Scientist: An aspartate on a loop of the target stands out at this site, offering its negative charge beside a run of strand residues. The target is an archaeal Peptidase S24/S26A/S26B/S26C domain-containing protein, possibly just one domain of it, and the binder is a nanobody.

The target sequence is: MNPQRVQISGNSMWPTFPEGTLFTLETNPKEIKEHDLVLAIHPNSSDVKIVKRIQSINGEWVFVVGDNPDPLSSDDSHNFGPIHIDNILGICTPLME

The starting nanobody is: QVQLVESGGGLVQAGGSLRLSCAASGFDFSNRAFGWYRQAPGKQRELVAAIYGADVKIYADFVEGRFTISRGNAKNTVYLQMNSLSVEDTAVYYCATSDGTSGDGAFGYWGQGTQVTVSS

Predicted structure:
């Protein structure tokens, strides 16, 4: 599996990560935890991926959120509920500077 | 009928640039996932870049900021801008798209490929 970089568009992670922010991706992580930034498959469309922060984990179900306080800026678990852990593709770490 | 037609390949000197185009037809282009892959002789086909909906782009680590995937919705075309090319970038480049139902990045439809050759 080749290392990958993830780039975001839009404002869902603003102000923490503005549009265009790059991340390294750790695929198939051994464990995930609250506050991890993750790349996930959108539950309503396999062609759409999202970068969100884990708010909570309950069993195999993960509640993901954008960092932007404007609820219209993030399509996340407030809209579609928690997602199954199988939809978590990896942990994102921001590239320094 | 799903069709993907790549163009823009060719011979270029190291340090040069090329822009690849992938013209798409026969399906709803909106929010469709697309990828650019490449295959050098004797090597496995590898992901170069992918775009998933409007919000997320993924690049292979070897891209190192040199390539940019984008979509032109008005032209139903996906682009790969390739800058600072080196000899290691020589390969056939393929455009691919999902069938609209696959989950884990599986691309089911492929173009014919366009040759990129970088000379020193």
């Amino acid at each position: 599996m080749n290392p990958q970089r993830v780039q975001i568009s839009g404002n869902s992670m603003w102000p923490t990560f503005p549009e265009g922010t790059l991340f390294t991706l750790e695929t198939n992580p051994k464990e995930i935890k609250e506050h991890d930034l993750v790349l996930a498959i959108h539950p309503n469309s396999s062609d759409v991926k999202i970068v969100k922060r884990i708010q909570s984990i309950n069993g195999e179900w993960v509640f993901v959120v954008g960092d932007n306080p404007d609820p219209l800026s993030s399509d996340d678990s407030h809209n579609f509920g928690p997602i199954h852990i199988d939809n978590i593709l990896g942990i994102c770490t921001p590239l320094m500077e | 009928q799903v069709q993907l037609v790549e163009s823009g390949g060719g011979l270029v000197q190291a340090g040069g640039s090329l822009r690849l185009s992938c013209a798409a037809s026969g399906f709803d282009f909106s929010n469709r996932a697309f990828g650019w892959y490449r295959q050098a002789p004797g090597k496995q086909r590898e992901l170069v870049a992918a775009i998933y909906g409007a919000d997320v782009k993924i690049y292979a680590d070897f891209v190192e900021g040199r390539f940019t995937i984008s979509r032109g919705n008005a032209k139903n075309t996906v682009y790969l801008q390739m800058n600072s090319l080196s000899v290691e970038d020589t390969a056939v480049y393929y455009c691919a798209t999902s069938d609209g139902t696959s989950g884990d990045g599986a691309f089911g439809y492929w173009g014919q490929g366009t040759q990129v050759t970088v000379s020193s």

How do they meet?

Colleague: The structures and binding outcomes here are all predictions, with no measured affinities behind them. With each chain numbered sequentially, rather than by an antibody scheme, that aspartate is Asp47. The binder's Ala33 and Tyr52 rest against it, while Ser98 and the Gly53 backbone hydrogen-bond to it. In CDR2, binder residues Asp55, Lys57 and Tyr59 pair backbone to backbone with the target's Ser9, Gln7 and Arg5, like neighboring strands in a sheet.

Scientist: What happens with the binder edit Val56 to Leu, in CDR2?

Colleague: It is predicted to bind far worse than the start, which is our running best. Valine nestles against the target's Lys49 and Ile50, whereas the leucine variant has no reliable placement on the target. Leucine is longer and branches farther from the backbone, so its shape may not suit the space beside the paired strands.

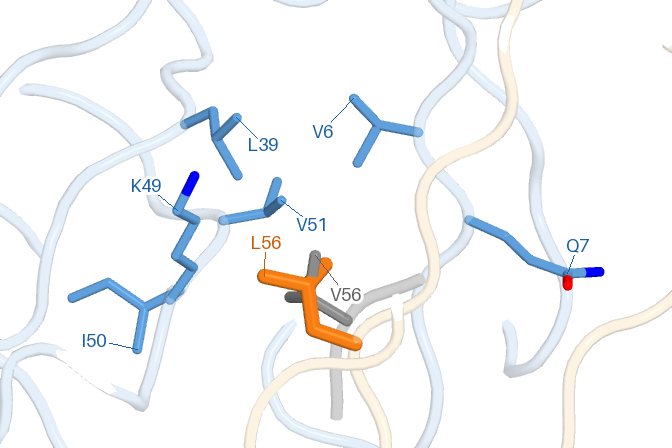
Val56 to Leu, with the old side chain gray, the new one orange, and target residues including Leu39, Lys49 and Ile50 blue. In every panel, a dashed line is a polar contact in that particular model; the discussion ignores those that don't recur across predictions.

Scientist: And Ser98 to Lys, in CDR3?

Colleague: The calculation strongly disfavors it. Serine hydrogen-bonds to the target's Asp47, and with lysine no convincing complex emerges. A positive charge might seem a natural partner for aspartate, but a long side chain probably cannot fit where a short hydroxyl already reaches.

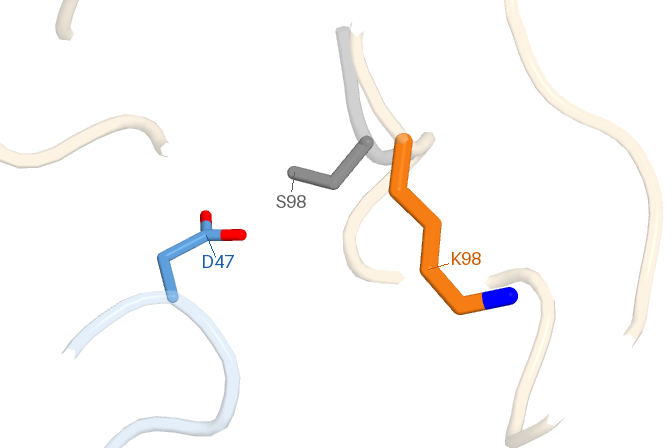
Ser98 to Lys, shown with target Asp47.

Scientist: How does Ala33 to Lys fare, in CDR1?

Colleague: Predicted affinity decreases. Alanine sits against the target's Asp47, while the lysine variant's position is too uncertain to assign contacts. I infer that a methyl group fits here and that opposite charge does not make up for extra bulk.

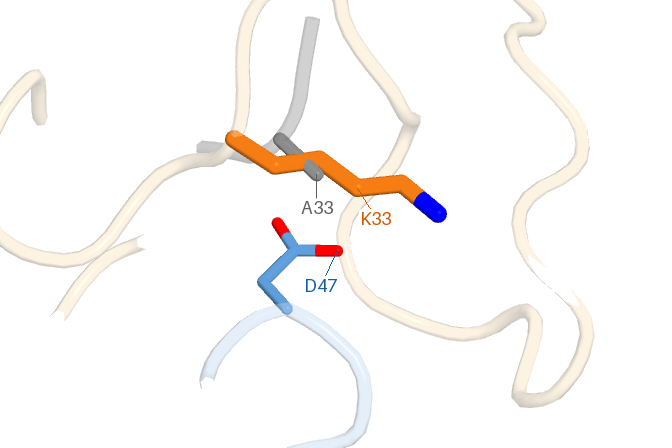
Ala33 to Lys, shown with target Asp47.

Scientist: What about Val56 to Ile?

Colleague: That edit is expected to reduce affinity. Valine's packing with the target's Lys49 and Ile50 gives way to an uncertain arrangement. Isoleucine keeps valine's branch next to the backbone, which may be why it costs less than leucine, but even one added carbon seems unwelcome.

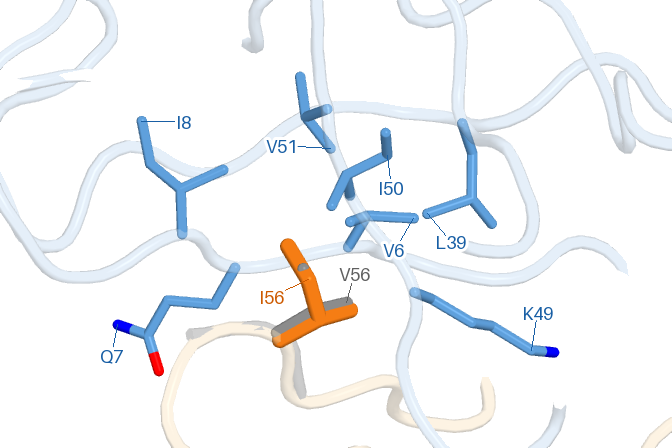
Val56 to Ile, with target residues including Ile8, Leu39, Lys49 and Ile50.

Scientist: In CDR3, what does Ser102 to Gly do?

Colleague: Predicted affinity stays about the same, so serine remains. Both residues hydrogen-bond to the target's Ser46 through their own backbone. That bond needs no side chain, which probably explains why removing one matters so little.

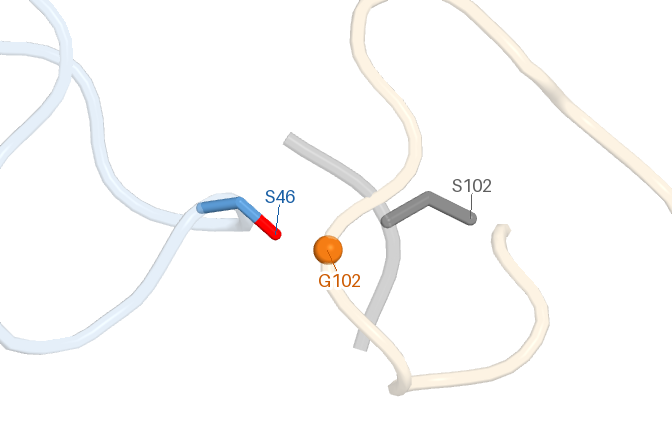
Ser102 to Gly, shown with target Ser46.

Scientist: What comes of Tyr59 to Lys, in CDR2?

Colleague: Predicted affinity decreases sharply. Tyrosine shares a backbone hydrogen bond with the target's Arg5, and the lysine variant finds no dependable docking. Lysine has the same backbone atoms to offer, so the trouble may be its positive charge near that arginine.

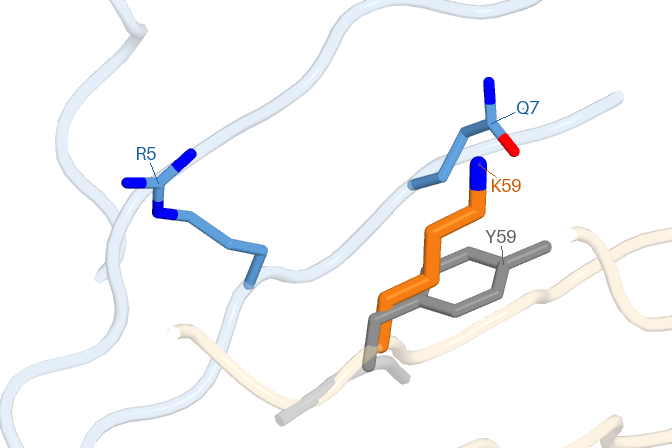
Tyr59 to Lys, shown with target Arg5 and Gln7.

Scientist: How about Val56 to Thr?

Colleague: It is heavily disfavored by the calculation. No trustworthy arrangement replaces valine's contacts with the target's Lys49 and Ile50. Threonine has nearly the same shape but swaps a methyl for a hydroxyl. That suggests this spot needs a nonpolar surface, since burying a hydroxyl without a partner is costly.

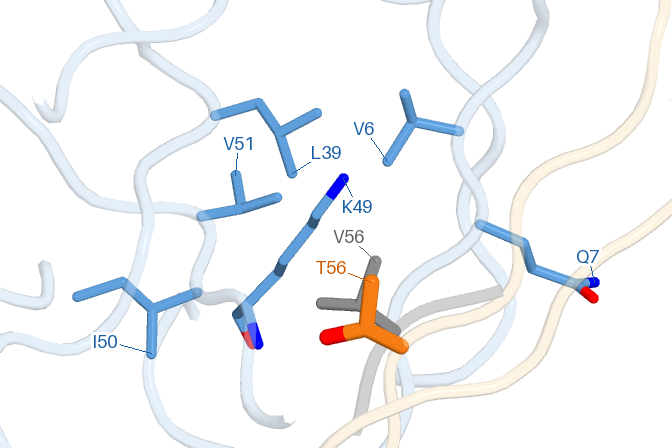
Val56 to Thr, with target residues including Lys49, Ile50 and Val51.

Scientist: And Tyr59 to Gln?

Colleague: This variant is predicted to bind about as well as the running best, and the edit is not carried forward. Glutamine keeps the backbone bond to the target's Arg5 and also leans against that residue. The aromatic ring therefore looks dispensable, and tolerance of a neutral side chain fits the idea that lysine's charge is the problem.

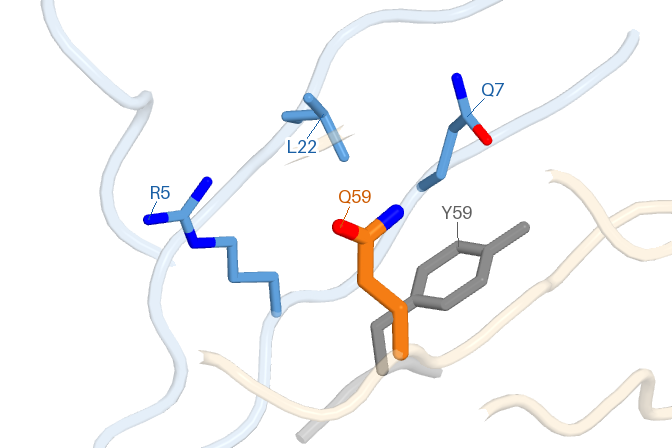
Tyr59 to Gln, shown with target Arg5, Gln7 and Leu22.

Scientist: What does the trial of Ala33 to Asn show?

Colleague: The edit is expected to reduce affinity greatly. Alanine lies against the target's Asp47, but with asparagine the binder cannot be placed with any certainty. Both replacements here are larger and more polar, so crowding is plausible, though the contacts do not explain why asparagine does worse than lysine.

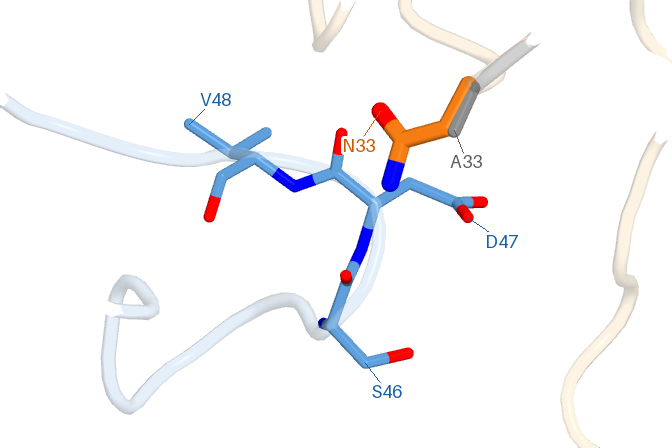
Ala33 to Asn, shown with target Ser46, Asp47 and Val48.

Scientist: What about Gly103 to Arg, in CDR3?

Colleague: Predicted affinity increases, and this variant becomes the running best. Glycine only grazes the target's Ile41 and Ser46, whereas arginine hydrogen-bonds to Asn87, on a target helix. A long side chain tipped with hydrogen-bond donors can apparently reach a partner that glycine cannot.

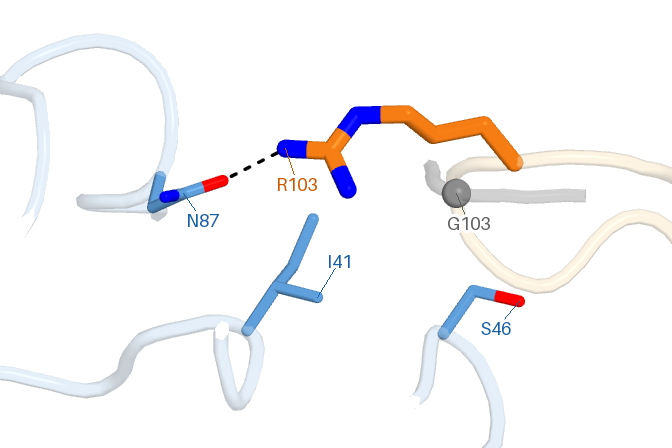
Gly103 to Arg, shown with target Ile41, Ser46 and Asn87.

Scientist: With Arg103 in the binder, how does Val56 to Gly fare?

Colleague: It is predicted to bind much worse than the running best. Glycine removes the side chain that meets the target's Lys49 and Ile50, and no well-defined complex remains. It probably leaves a hollow, and it may also loosen the stretch of backbone that pairs with the target.

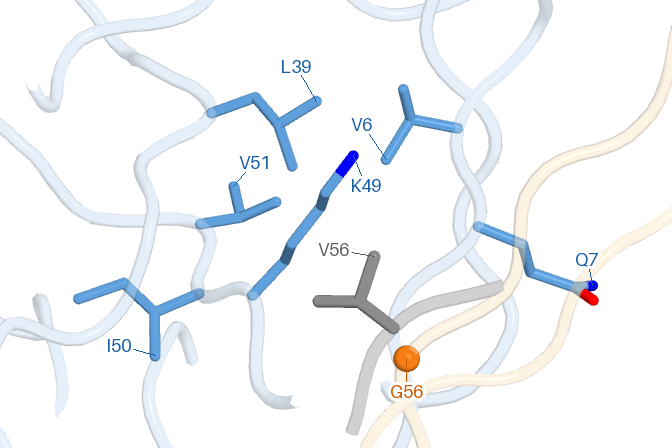
Val56 to Gly, with target residues including Val6, Lys49 and Ile50.

Scientist: And Phe34 to Leu, in CDR1?

Colleague: The calculation favors it, so Leu34 joins Arg103 in the running best. Neither phenylalanine nor leucine keeps a consistent contact with the target, but contacts shift elsewhere. The binder's Tyr52 gains a backbone-to-backbone hydrogen bond with target Lys49, while target Asp47 loses its packing with Tyr52 and its backbone bond with binder Gly53. This position usually points into a nanobody's core, so a smaller hydrophobic residue may let CDR2 settle differently.

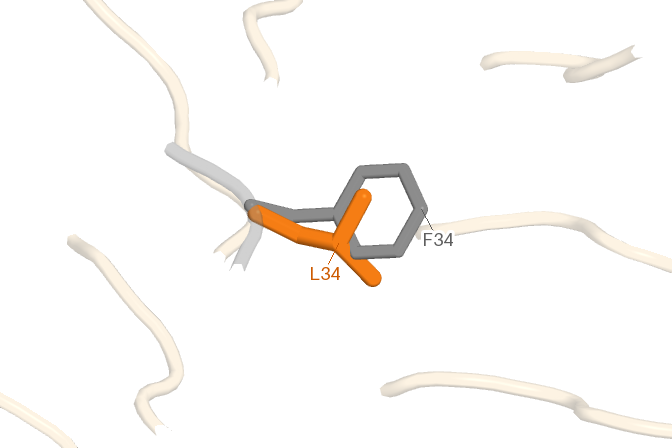
Phe34 to Leu, with no target residue near enough to be drawn.

Scientist: What happens with Tyr52 to Trp, in CDR2?

Colleague: There is a large decrease in predicted affinity. In the running best, tyrosine lies against the target's Val48 and Lys49 and bonds to the Lys49 backbone. The tryptophan variant has no credible bound position. Its broader double ring may keep the backbones from approaching, so being aromatic does not seem to be enough.

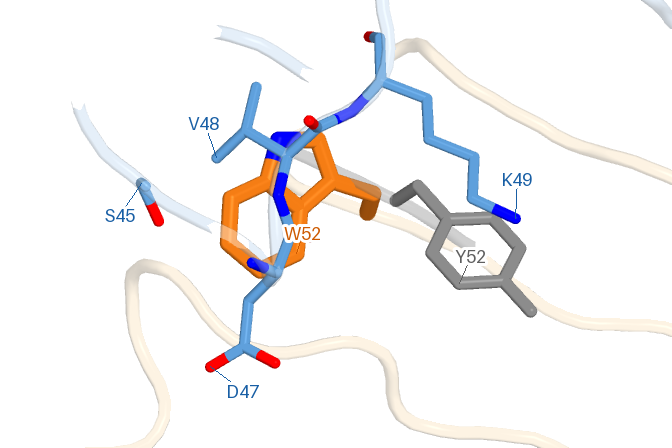
Tyr52 to Trp, shown with target Ser45, Asp47, Val48 and Lys49.

Scientist: How about Ser98 to Asp?

Colleague: That is strongly disfavored by the calculation. Serine's hydrogen bond to the target's Asp47 gives way to an unresolved interface. Aspartate's side chain normally cannot donate that bond, and it would bring two negative charges together. Since lysine also fares badly, a small, neutral donor seems to suit this position.

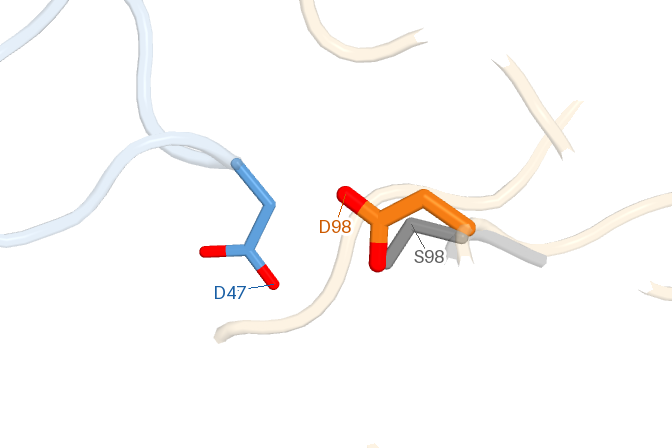
Ser98 to Asp, shown with target Asp47.

Scientist: What does Ser102 to Arg do?

Colleague: It leaves predicted affinity essentially unchanged, and the running best keeps serine. In this design serine only brushes the target's Ser46, while arginine hydrogen-bonds to it through its own backbone. That bond brings no clear benefit, and with glycine also tolerated, the side chain here seems to matter little.

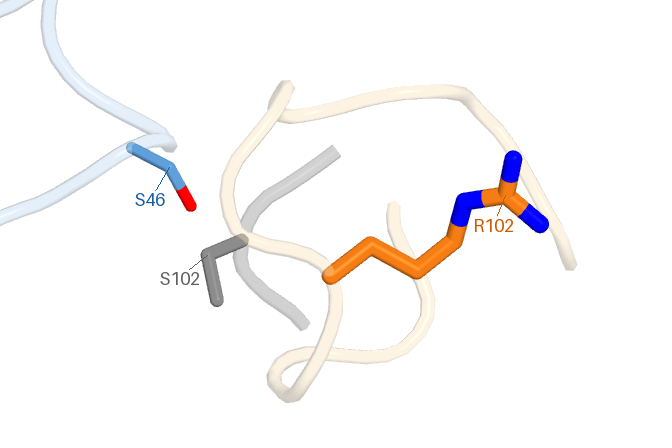
Ser102 to Arg, shown with target Ser46.

Scientist: And Asp55 to Ser, in CDR2?

Colleague: The calculation has no real preference, so aspartate stays. Either residue makes the same backbone-to-backbone hydrogen bond with the target's Ser9. Although target Lys49 is nearby, the negative charge appears to add little that serine cannot match.

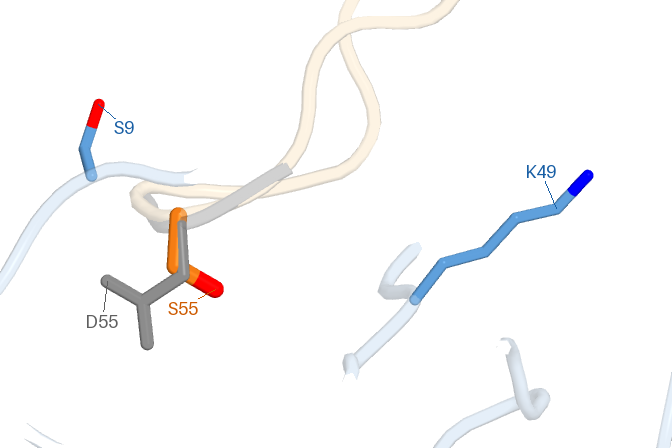
Asp55 to Ser, shown with target Ser9 and Lys49.

Scientist: What about its neighbor, with Ala54 to Pro?

Colleague: This edit is expected to enhance affinity, and it enters the running best. Alanine and proline both make only glancing contact with the target's Ser9. Elsewhere, binder Val56 gains packing against target Leu39, and binder Tyr52 loses its packing with target Val48. Proline restricts the backbone, so it may hold the CDR2 turn in a shape that seats Val56 more fully.

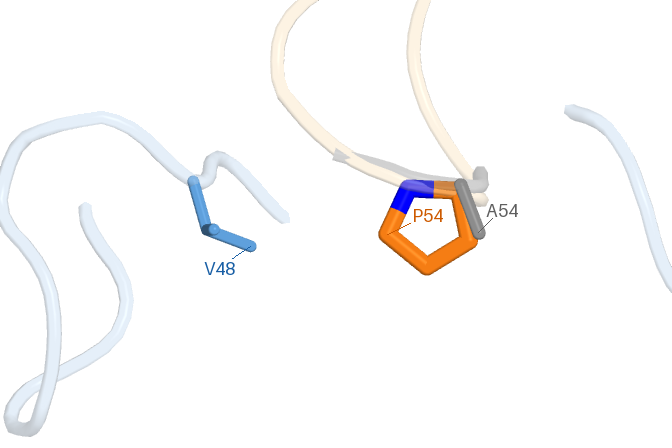
Ala54 to Pro, shown with target Val48.

Scientist: Which design ranks highest overall?

Colleague: The one combining Gly103 to Arg, Phe34 to Leu and Ala54 to Pro. It is predicted to bind far better than the start, and its interface is modelled with confidence.

Its sequence is: QVQLVESGGGLVQAGGSLRLSCAASGFDFSNRALGWYRQAPGKQRELVAAIYGPDVKIYADFVEGRFTISRGNAKNTVYLQMNSLSVEDTAVYYCATSDGTSRDGAFGYWGQGTQVTVSS

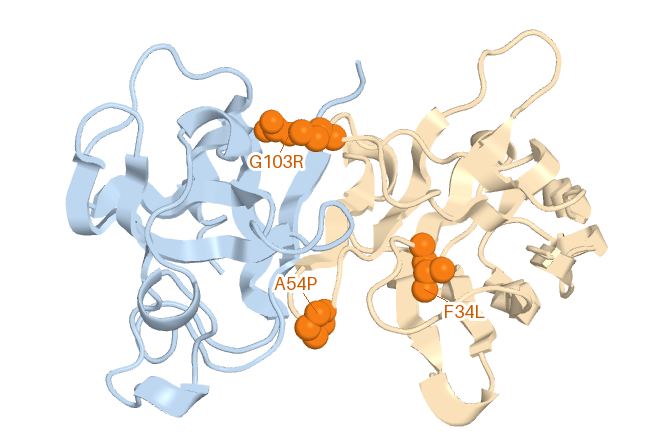
The whole final complex, with the target pale blue, the binder pale orange, and the side chains that differ from the start as orange spheres.

Scientist: So what does this target want from a binder?

Colleague: The predictions favor a binder that pairs its backbone with the target's, using Asp55, Lys57, Tyr59 and Asp61 to meet target Ser9, Gln7, Arg5 and Pro3. Binder Ile58 rests against target Gln4. The framework contributes too, as Asp61 forms a salt bridge with target Arg5 and Glu46 hydrogen-bonds to target Asn2.

Beside that pairing, they favor closely fitted side chains. Valine at binder position 56, against target Leu39, Lys49 and Ile50, outranks larger, smaller and polar alternatives. Tyrosine at 52 is preferred to tryptophan beside target Lys49. Around target Asp47, the preference is for small residues, with alanine at 33 and a hydrogen-bonding serine at 98. Arginine at 103 reaches target Asn87, while leucine at 34 and proline at 54 probably help by shaping the binder.

Positions 55, 59 and 102, whose hydrogen bonds run through the backbone, allow some variation. Even so, the predictions argue against lysine at 59 near target Arg5, as they do against added bulk or either charge at 98 and larger polar residues at 33.